The target is a nucleotidyltransferase domain-containing protein from an unclassified Flavobacterium, possibly a single domain of it.

Target sequence (residues cited without a prefix): MLQFDTNGYLTPDRNISSTLSELEQTFKINNIREDIYNLYLNYSNELKNIIGKDIKQWVDGSYVTKKNAPEDIDILTFIDYDDFEKYENELNKFFYPNSKAEYNIDAYIIVVYPNNHKKNFYYRSDYANWLTDFSKDFKTNTKKGFLEIVI

Starting antibody Fv (heavy chain H: and light chain L:, each numbered sequentially): VH: EVQLVESGGGLVKPGGSLRLSCAASGFTVSINEMNWVRQAPGKGLEWVGRIRSMSLFKPTDYAAPVKGRFTISRDDSKNTLYLQMNSLKSEDTAVYYCTTFNPRRSKRRLKNYWGQGTLVTVSS VL: QSVLTQPPSVSGAPGQRVTISCTGSSSNIKPGYDVYWYQQLPGTAPKLIIYGDNERPSGVPDRFSASKSGPSASLAITGLQAEDEADYYCQSLDSYSLGSMVFGTGTKVTVL

Co-folded model of the target and the binder:
């Protein structure tokens, strides 16, 4: 069961292991939230069809708060570097800003490099930057959690 | 307080080279998308190029008129962005600005800072 | 080589409303692609006054507003003041380069 603080933010202030079912049951509770959820599903299903395997996402934004009329959902999808190289042309529409134009969500991609890869340092730097960005409300700097889901 | 300070502008002959620097304080160059924008005297703003995350296969992009002649780099230890300009032409004469622009973050949080600019004059 | 087209100049008396159009050329302004607006006072760097199509940074007066319709965007300045005399640029994103900047041709606003 997901936990919220007194501000209506997820707690603890980090990536919280969750499932697509838990996301739906917890947050798809009204018409506005259903519309956003369907945009997220369309993006995520099309992306998974290209990659052809389970993919990890971070789900953030006002959608994963107690706000009645959330303004946004923010999605970070982790794509292995060899898949990124293989599907680079097909993936262009899944990067921001194209993701916003095609799917009407604020969706991003992080390219994952393993420990023994020469670019692993850049992945670790990007990871730290995204973790910091997702762990705070951008307006108030209040610390908050966000969901980590495998789809 | 965020500051971007360009330097290295000056007078150079056609075919010459020049390196511009953009020293940053109050934010970190290595984790932000950084851009060079130029403005010829009495003319409009023209995008020159950018540097994004080095995790990408192609982290730099350049405008067509400068591609192959200009190179953007950064030095994390000095928190400084560079523009190496080679094979300079008279049409490269402009004030050169460094600026932050991160479209993935602009909607949610304003991070748009500009330096004061540095003048490059390419003349015989 | 993409550029956004703006009128070279507009003018108005103090207190009047002026508008500045911004139209895509070979790369059109599209739904989902944000439009940004900059004010440039003489001898200074540009300053962002509109982002996210119609959002204002802190400190920008509400007499500045923007809209987007089809392949065009528009900046409106109401209650025109002498200090609004400046050059104004629209800016969009380029989908082929994953969001690099594309500037408009610029508009000089003159306060009569």

All structures and binding effects described here were inferred by computation, not observed in experiments.

The first trial swapped L:L93->F in CDR-L3, where the leucine rested against target P97. The predicted effect was positive, and this design became the incumbent. The phenylalanine stayed on P97, while H:F101 gained contact with neighboring Y96. A flat aromatic face probably suited the proline ring better than a branched chain did.

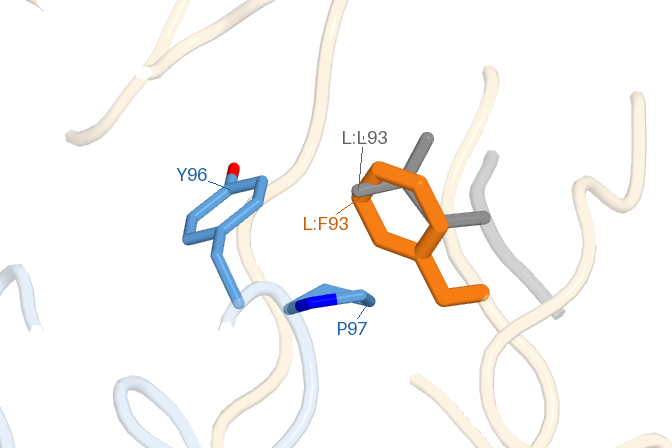
L:L93->F near target Y96 and P97, with the old side chain gray, the new one orange and target residues blue. Here and below, any dashes link polar atoms that lie close in one sampled model; the description keeps to bonds found in a majority of the models.

Trial 2 combined H:F57->A, H:R105->E and L:E55->P. In CDR-H2, H:F57 had lain against F84 and E85. In CDR-H3, H:R105 had paired with D60, touched D133 and sat near the like charge of K144. L:E55 had no steady partner. The ranking hardly moved, so the incumbent stayed. The alanine and glutamate only grazed the target and the proline made no lasting contact, but a new salt bridge from H:R108 to D72 may have offset the losses.

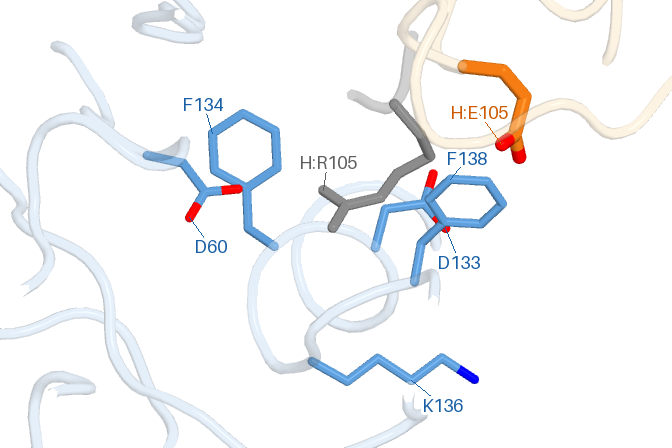
H:R105->E with target D60, D133 and F138.

Next came H:S55->G, H:P103->S and H:R108->P. The serine had hydrogen-bonded to Y113 and D126, the proline had touched Y96 and bonded to Y108 through its backbone, and the arginine had been free. Computed binding held level, and nothing was kept. Those hydrogen bonds disappeared, although H:S103 still met Y96. New packing, including H:P108 against F138 and CDR-H1 against Y122, perhaps compensated.

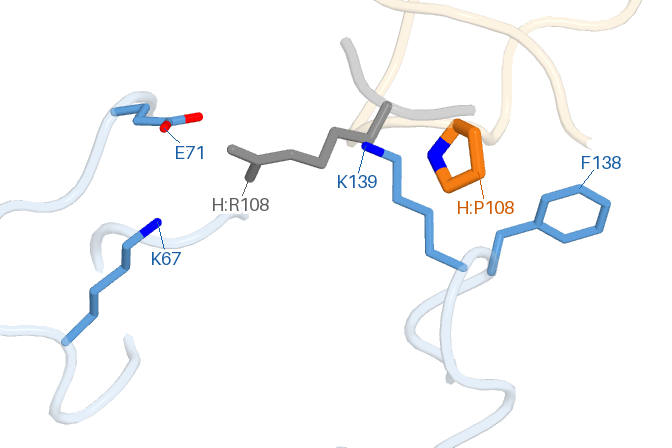
H:R108->P with target K67, E71, F138 and K139.

Trial 4 made a single swap, H:L56->A, at a CDR-H2 leucine that leaned on F84. The design ranked far worse than the incumbent. Alanine only brushed Y113 and K119, and CDR-H3 lost contacts with Y96 and Y108. A methyl group was probably too small to cover the hydrophobic surface of F84.

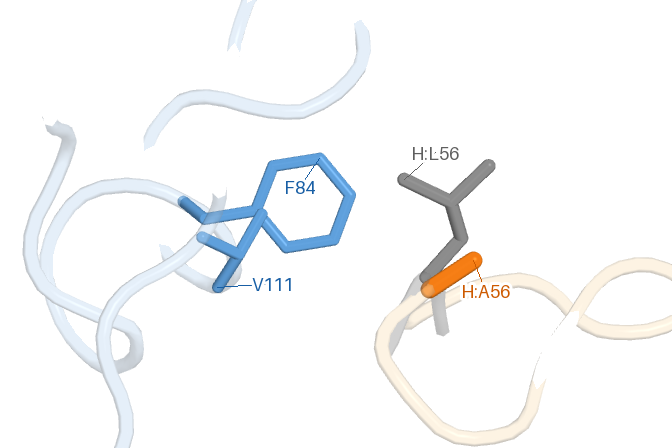
H:L56->A with target F84 and V111.

Trial 5 paired H:S53->R with H:L56->T, replacing a serine bonded to D126 and the same leucine on F84. Computed binding went down, and the pair was dropped. In a shifted pose, the arginine formed a salt bridge with D126 and the threonine bonded to E88, but CDR-H2 lost packing with F84 and backbone bonds to Y113 and K119. The new polar contacts apparently could not repay that, though neither swap was tested alone.

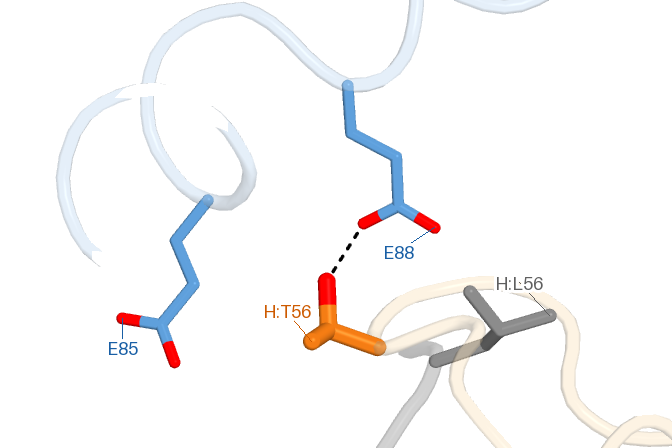
H:L56->T with target E85 and E88, the old binder laid onto the new pose.

In trial 6, H:I31->F changed a CDR-H1 residue touching N129, and H:R109->N changed a CDR-H3 residue touching F138. This design ranked better and took over as incumbent. The phenylalanine settled against F121, Y122 and S125, while the asparagine kept F138 and added a hydrogen bond to D133. Either the broader aromatic contact or the new bond could have been responsible.

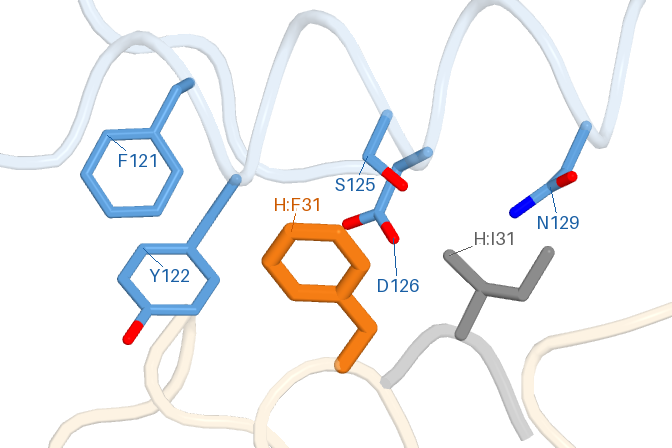
H:I31->F with target F121, Y122, S125, D126 and N129.

Trial 7 tested H:S30->R, at a CDR-H1 serine that sat against Y122. The predicted effect was negative, leaving the incumbent in place. The arginine reached F121 instead, and H:F31 lost its own contact there. The long side chain seemed to compete with its neighbor while finding no acidic partner.

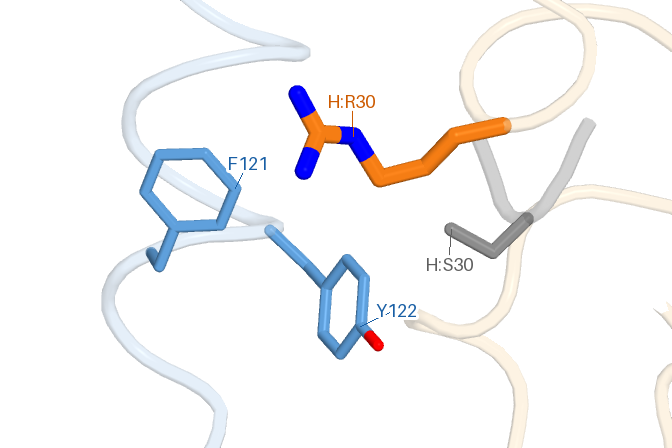
H:S30->R with target F121 and Y122.

Trial 8 brought together H:L56->D, H:R108->H and L:F93->Y. The leucine had covered F84 and F95, the arginine had engaged D72 and F138, and the phenylalanine had rested on P97. Computed binding fell sharply, and all were discarded. Tyrosine preserved the P97 contact, but histidine lost the salt bridge and aspartate left the aromatic patch. A charge was probably a poor substitute for leucine, in line with the earlier alanine result, although the other swaps may have contributed.

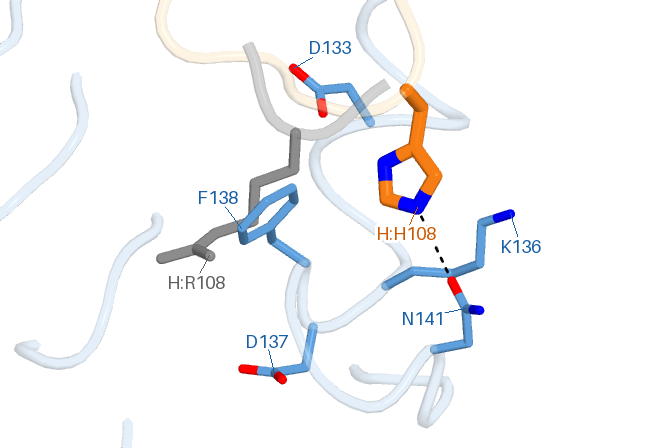
H:R108->H with target D133, K136 and F138, the old binder laid onto the new pose.

The swaps in trial 9 were H:S30->V, H:S106->N and L:Y36->F. H:S30 had contacted Y122, H:S106 had skimmed Y108, W130, D133 and F138, and L:Y36 in CDR-L1 had hydrogen-bonded to Y96. The result ranked worse and was set aside. Valine made only a faint contact with Y122, asparagine had no steady partner, and phenylalanine lacked the hydroxyl for the Y96 bond. Any of these small losses could have mattered.

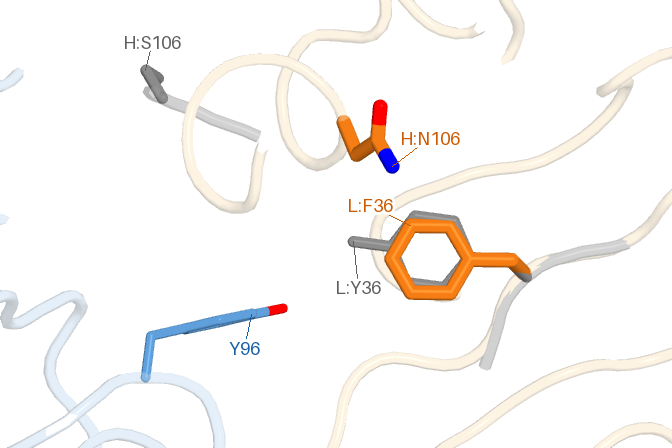
H:S106->N and L:Y36->F with target Y96, the old binder laid onto the new pose.

Trial 10 tried H:S30->Y, H:F31->K and L:G99->L. The heavy-chain pair had met the F121, Y122 and S125 patch, while the CDR-L3 glycine had grazed P97 and N98. The predicted effect was strongly negative, so the incumbent stood. The tyrosine reached F121 and Y122 and the leucine reached F95 and P97, but the lysine scarcely met S125, and H:L56 came off F84. The added bulk apparently did not replace the hydrophobic contacts given up.

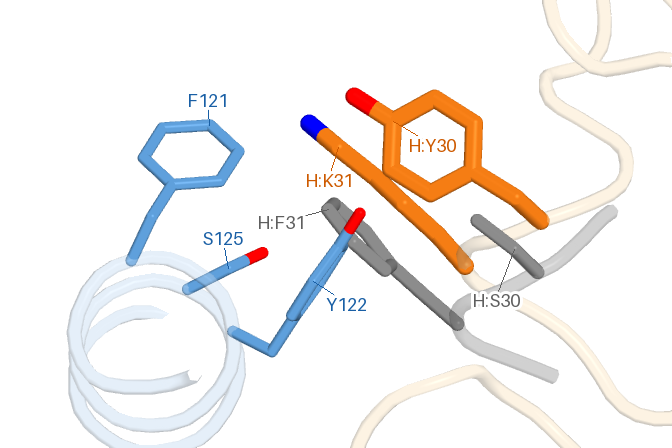
H:F31->K and H:S30->Y with target F121, Y122 and S125.

Trial 11 joined H:M54->I to L:D34->W. The methionine had lain against Y122, its backbone bonded to K119. The CDR-L1 aspartate had touched and hydrogen-bonded to Y96, close to the like charge of D106. Computed binding dropped steeply, and neither swap was retained. Isoleucine reproduced the methionine's contacts. Tryptophan still touched Y96, but the hydrogen bonds from both L:D34 and L:Y36 were gone, making the bulky light-chain swap the likelier cause.

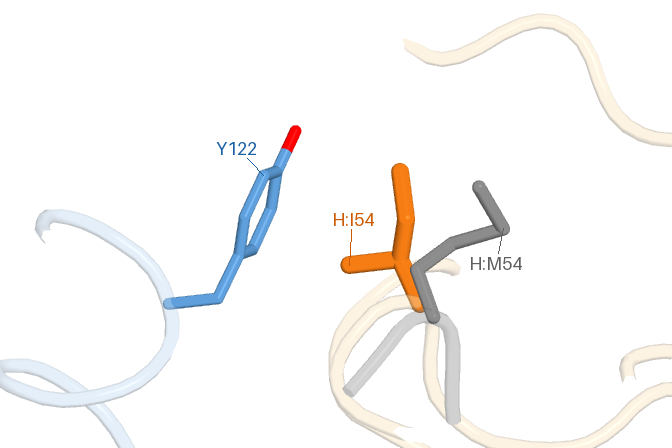
H:M54->I with target Y122.

Trial 12 introduced H:R105->N, H:R108->N and L:Y36->R. These residues had been engaging N129, D72 with F138, and Y96, respectively. The design ranked about level with the incumbent and did not replace it. L:R36 lost the Y96 bond and H:N108 kept only F138, but H:N105 touched Y96 and bonded to D106 and Y108. Gains and losses may have canceled.

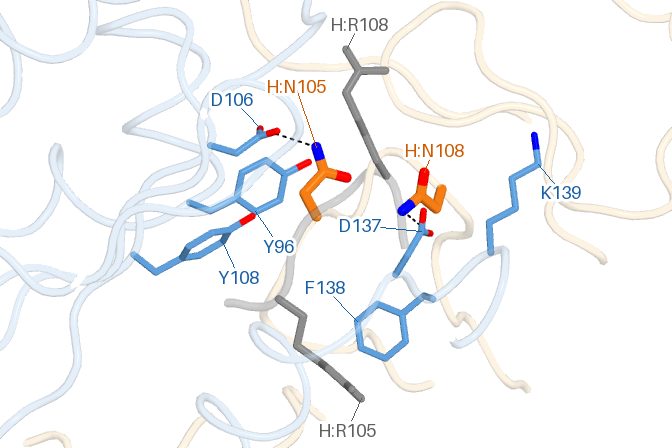
H:R105->N and H:R108->N with target Y96, D106, Y108 and F138, the old binder laid onto the new pose.

Trial 13 combined H:M54->V, H:S55->T and L:D53->N. The methionine had contacted K119 and Y122, the serine had made a backbone bond to Y113, and the CDR-L2 aspartate had no regular partner. Computed binding went up, giving a new incumbent. Valine preserved the methionine's contacts, threonine added packing against Y113, and asparagine remained unengaged. H:R52 and framework H:D76 also gained hydrogen bonds, to N92 and Y122. Threonine's extra methyl plausibly tightened the fit, but its share was not isolated.

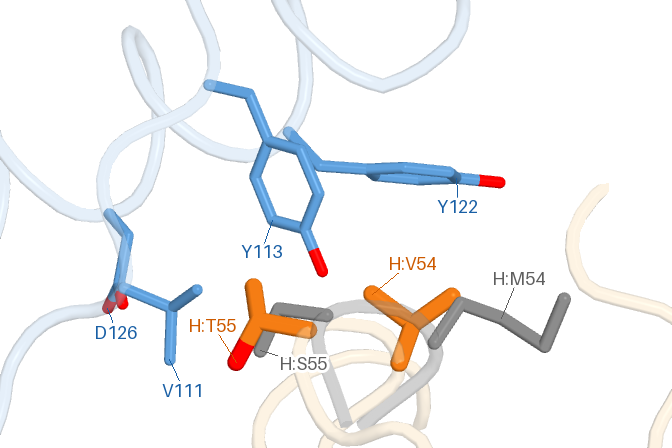
H:S55->T and H:M54->V with target V111, Y113, Y122 and D126.

Trial 14 made the swaps H:F57->L, H:K107->I and L:D34->A. The phenylalanine had nestled among Y81, F84, E85 and Y113, with a backbone bond to E88. The lysine had brushed F138, and the aspartate had bonded to Y96 and K100. The design ranked far worse and was not kept. The pose shifted, leucine lost Y81 and Y113, and neither isoleucine nor alanine held a contact. Since H:F57->A had been tolerated in an earlier combination, losing L:D34 was the stronger suspect, though still unproven.

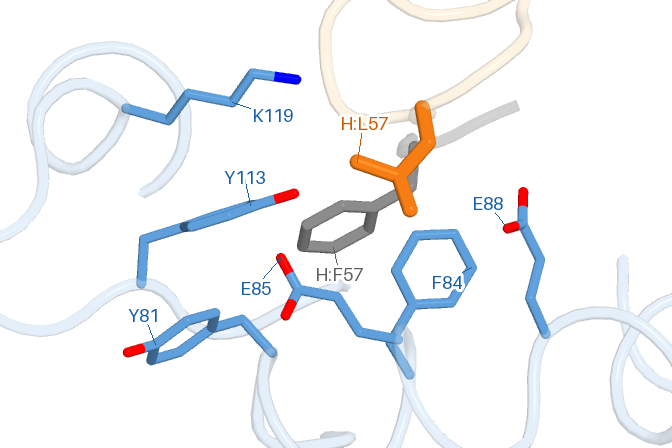
H:F57->L with target Y81, F84, E85, E88 and Y113.

The best design was therefore that of trial 13, carrying H:I31->F, H:M54->V, H:S55->T, H:R109->N, L:D53->N and L:L93->F. It ranked far better than the start, with a confidently predicted interface.

Final sequence: VH: EVQLVESGGGLVKPGGSLRLSCAASGFTVSFNEMNWVRQAPGKGLEWVGRIRSVTLFKPTDYAAPVKGRFTISRDDSKNTLYLQMNSLKSEDTAVYYCTTFNPRRSKRNLKNYWGQGTLVTVSS VL: QSVLTQPPSVSGAPGQRVTISCTGSSSNIKPGYDVYWYQQLPGTAPKLIIYGNNERPSGVPDRFSASKSGPSASLAITGLQAEDEADYYCQSFDSYSLGSMVFGTGTKVTVL

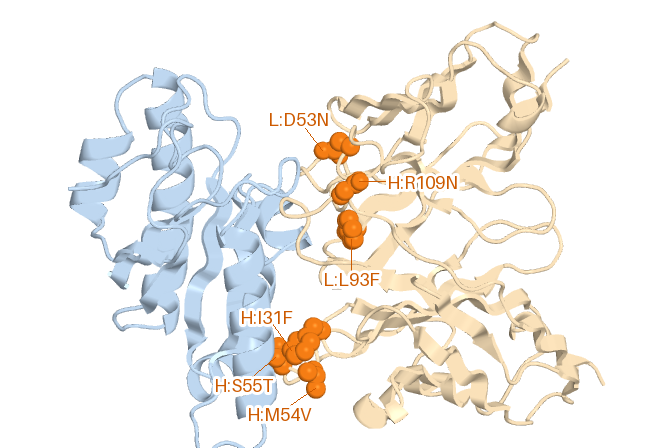
The final complex, with the target pale blue, the binder pale orange and side chains that differ from the start as orange spheres.

For this target, the predictions favored hydrophobic cover for its aromatic surfaces. The clearest single-swap evidence supported leucine at H:56 against F84 and phenylalanine at L:93 against P97. In combinations, they also favored phenylalanine at H:31 and valine at H:54 against Y122, and threonine at H:55 against Y113. H:F57 and L:Y33 supplied further aromatic contacts, around F84 and P97 respectively.

Polar partners completed the modelled interface: L:D34 bonded to Y96 and K100, L:Y36 to Y96, H:R104 to D126 and D133, and H:R105 to D106. H:R105 and H:R108 proved replaceable in some combinations without a predicted cost.

The predictions argued against small or polar residues at H:56, anything tried in place of serine at H:30 and, less certainly, lysine at H:31 or giving up the aspartate at L:34. New contacts tended not to help when they came at the expense of the F84 packing.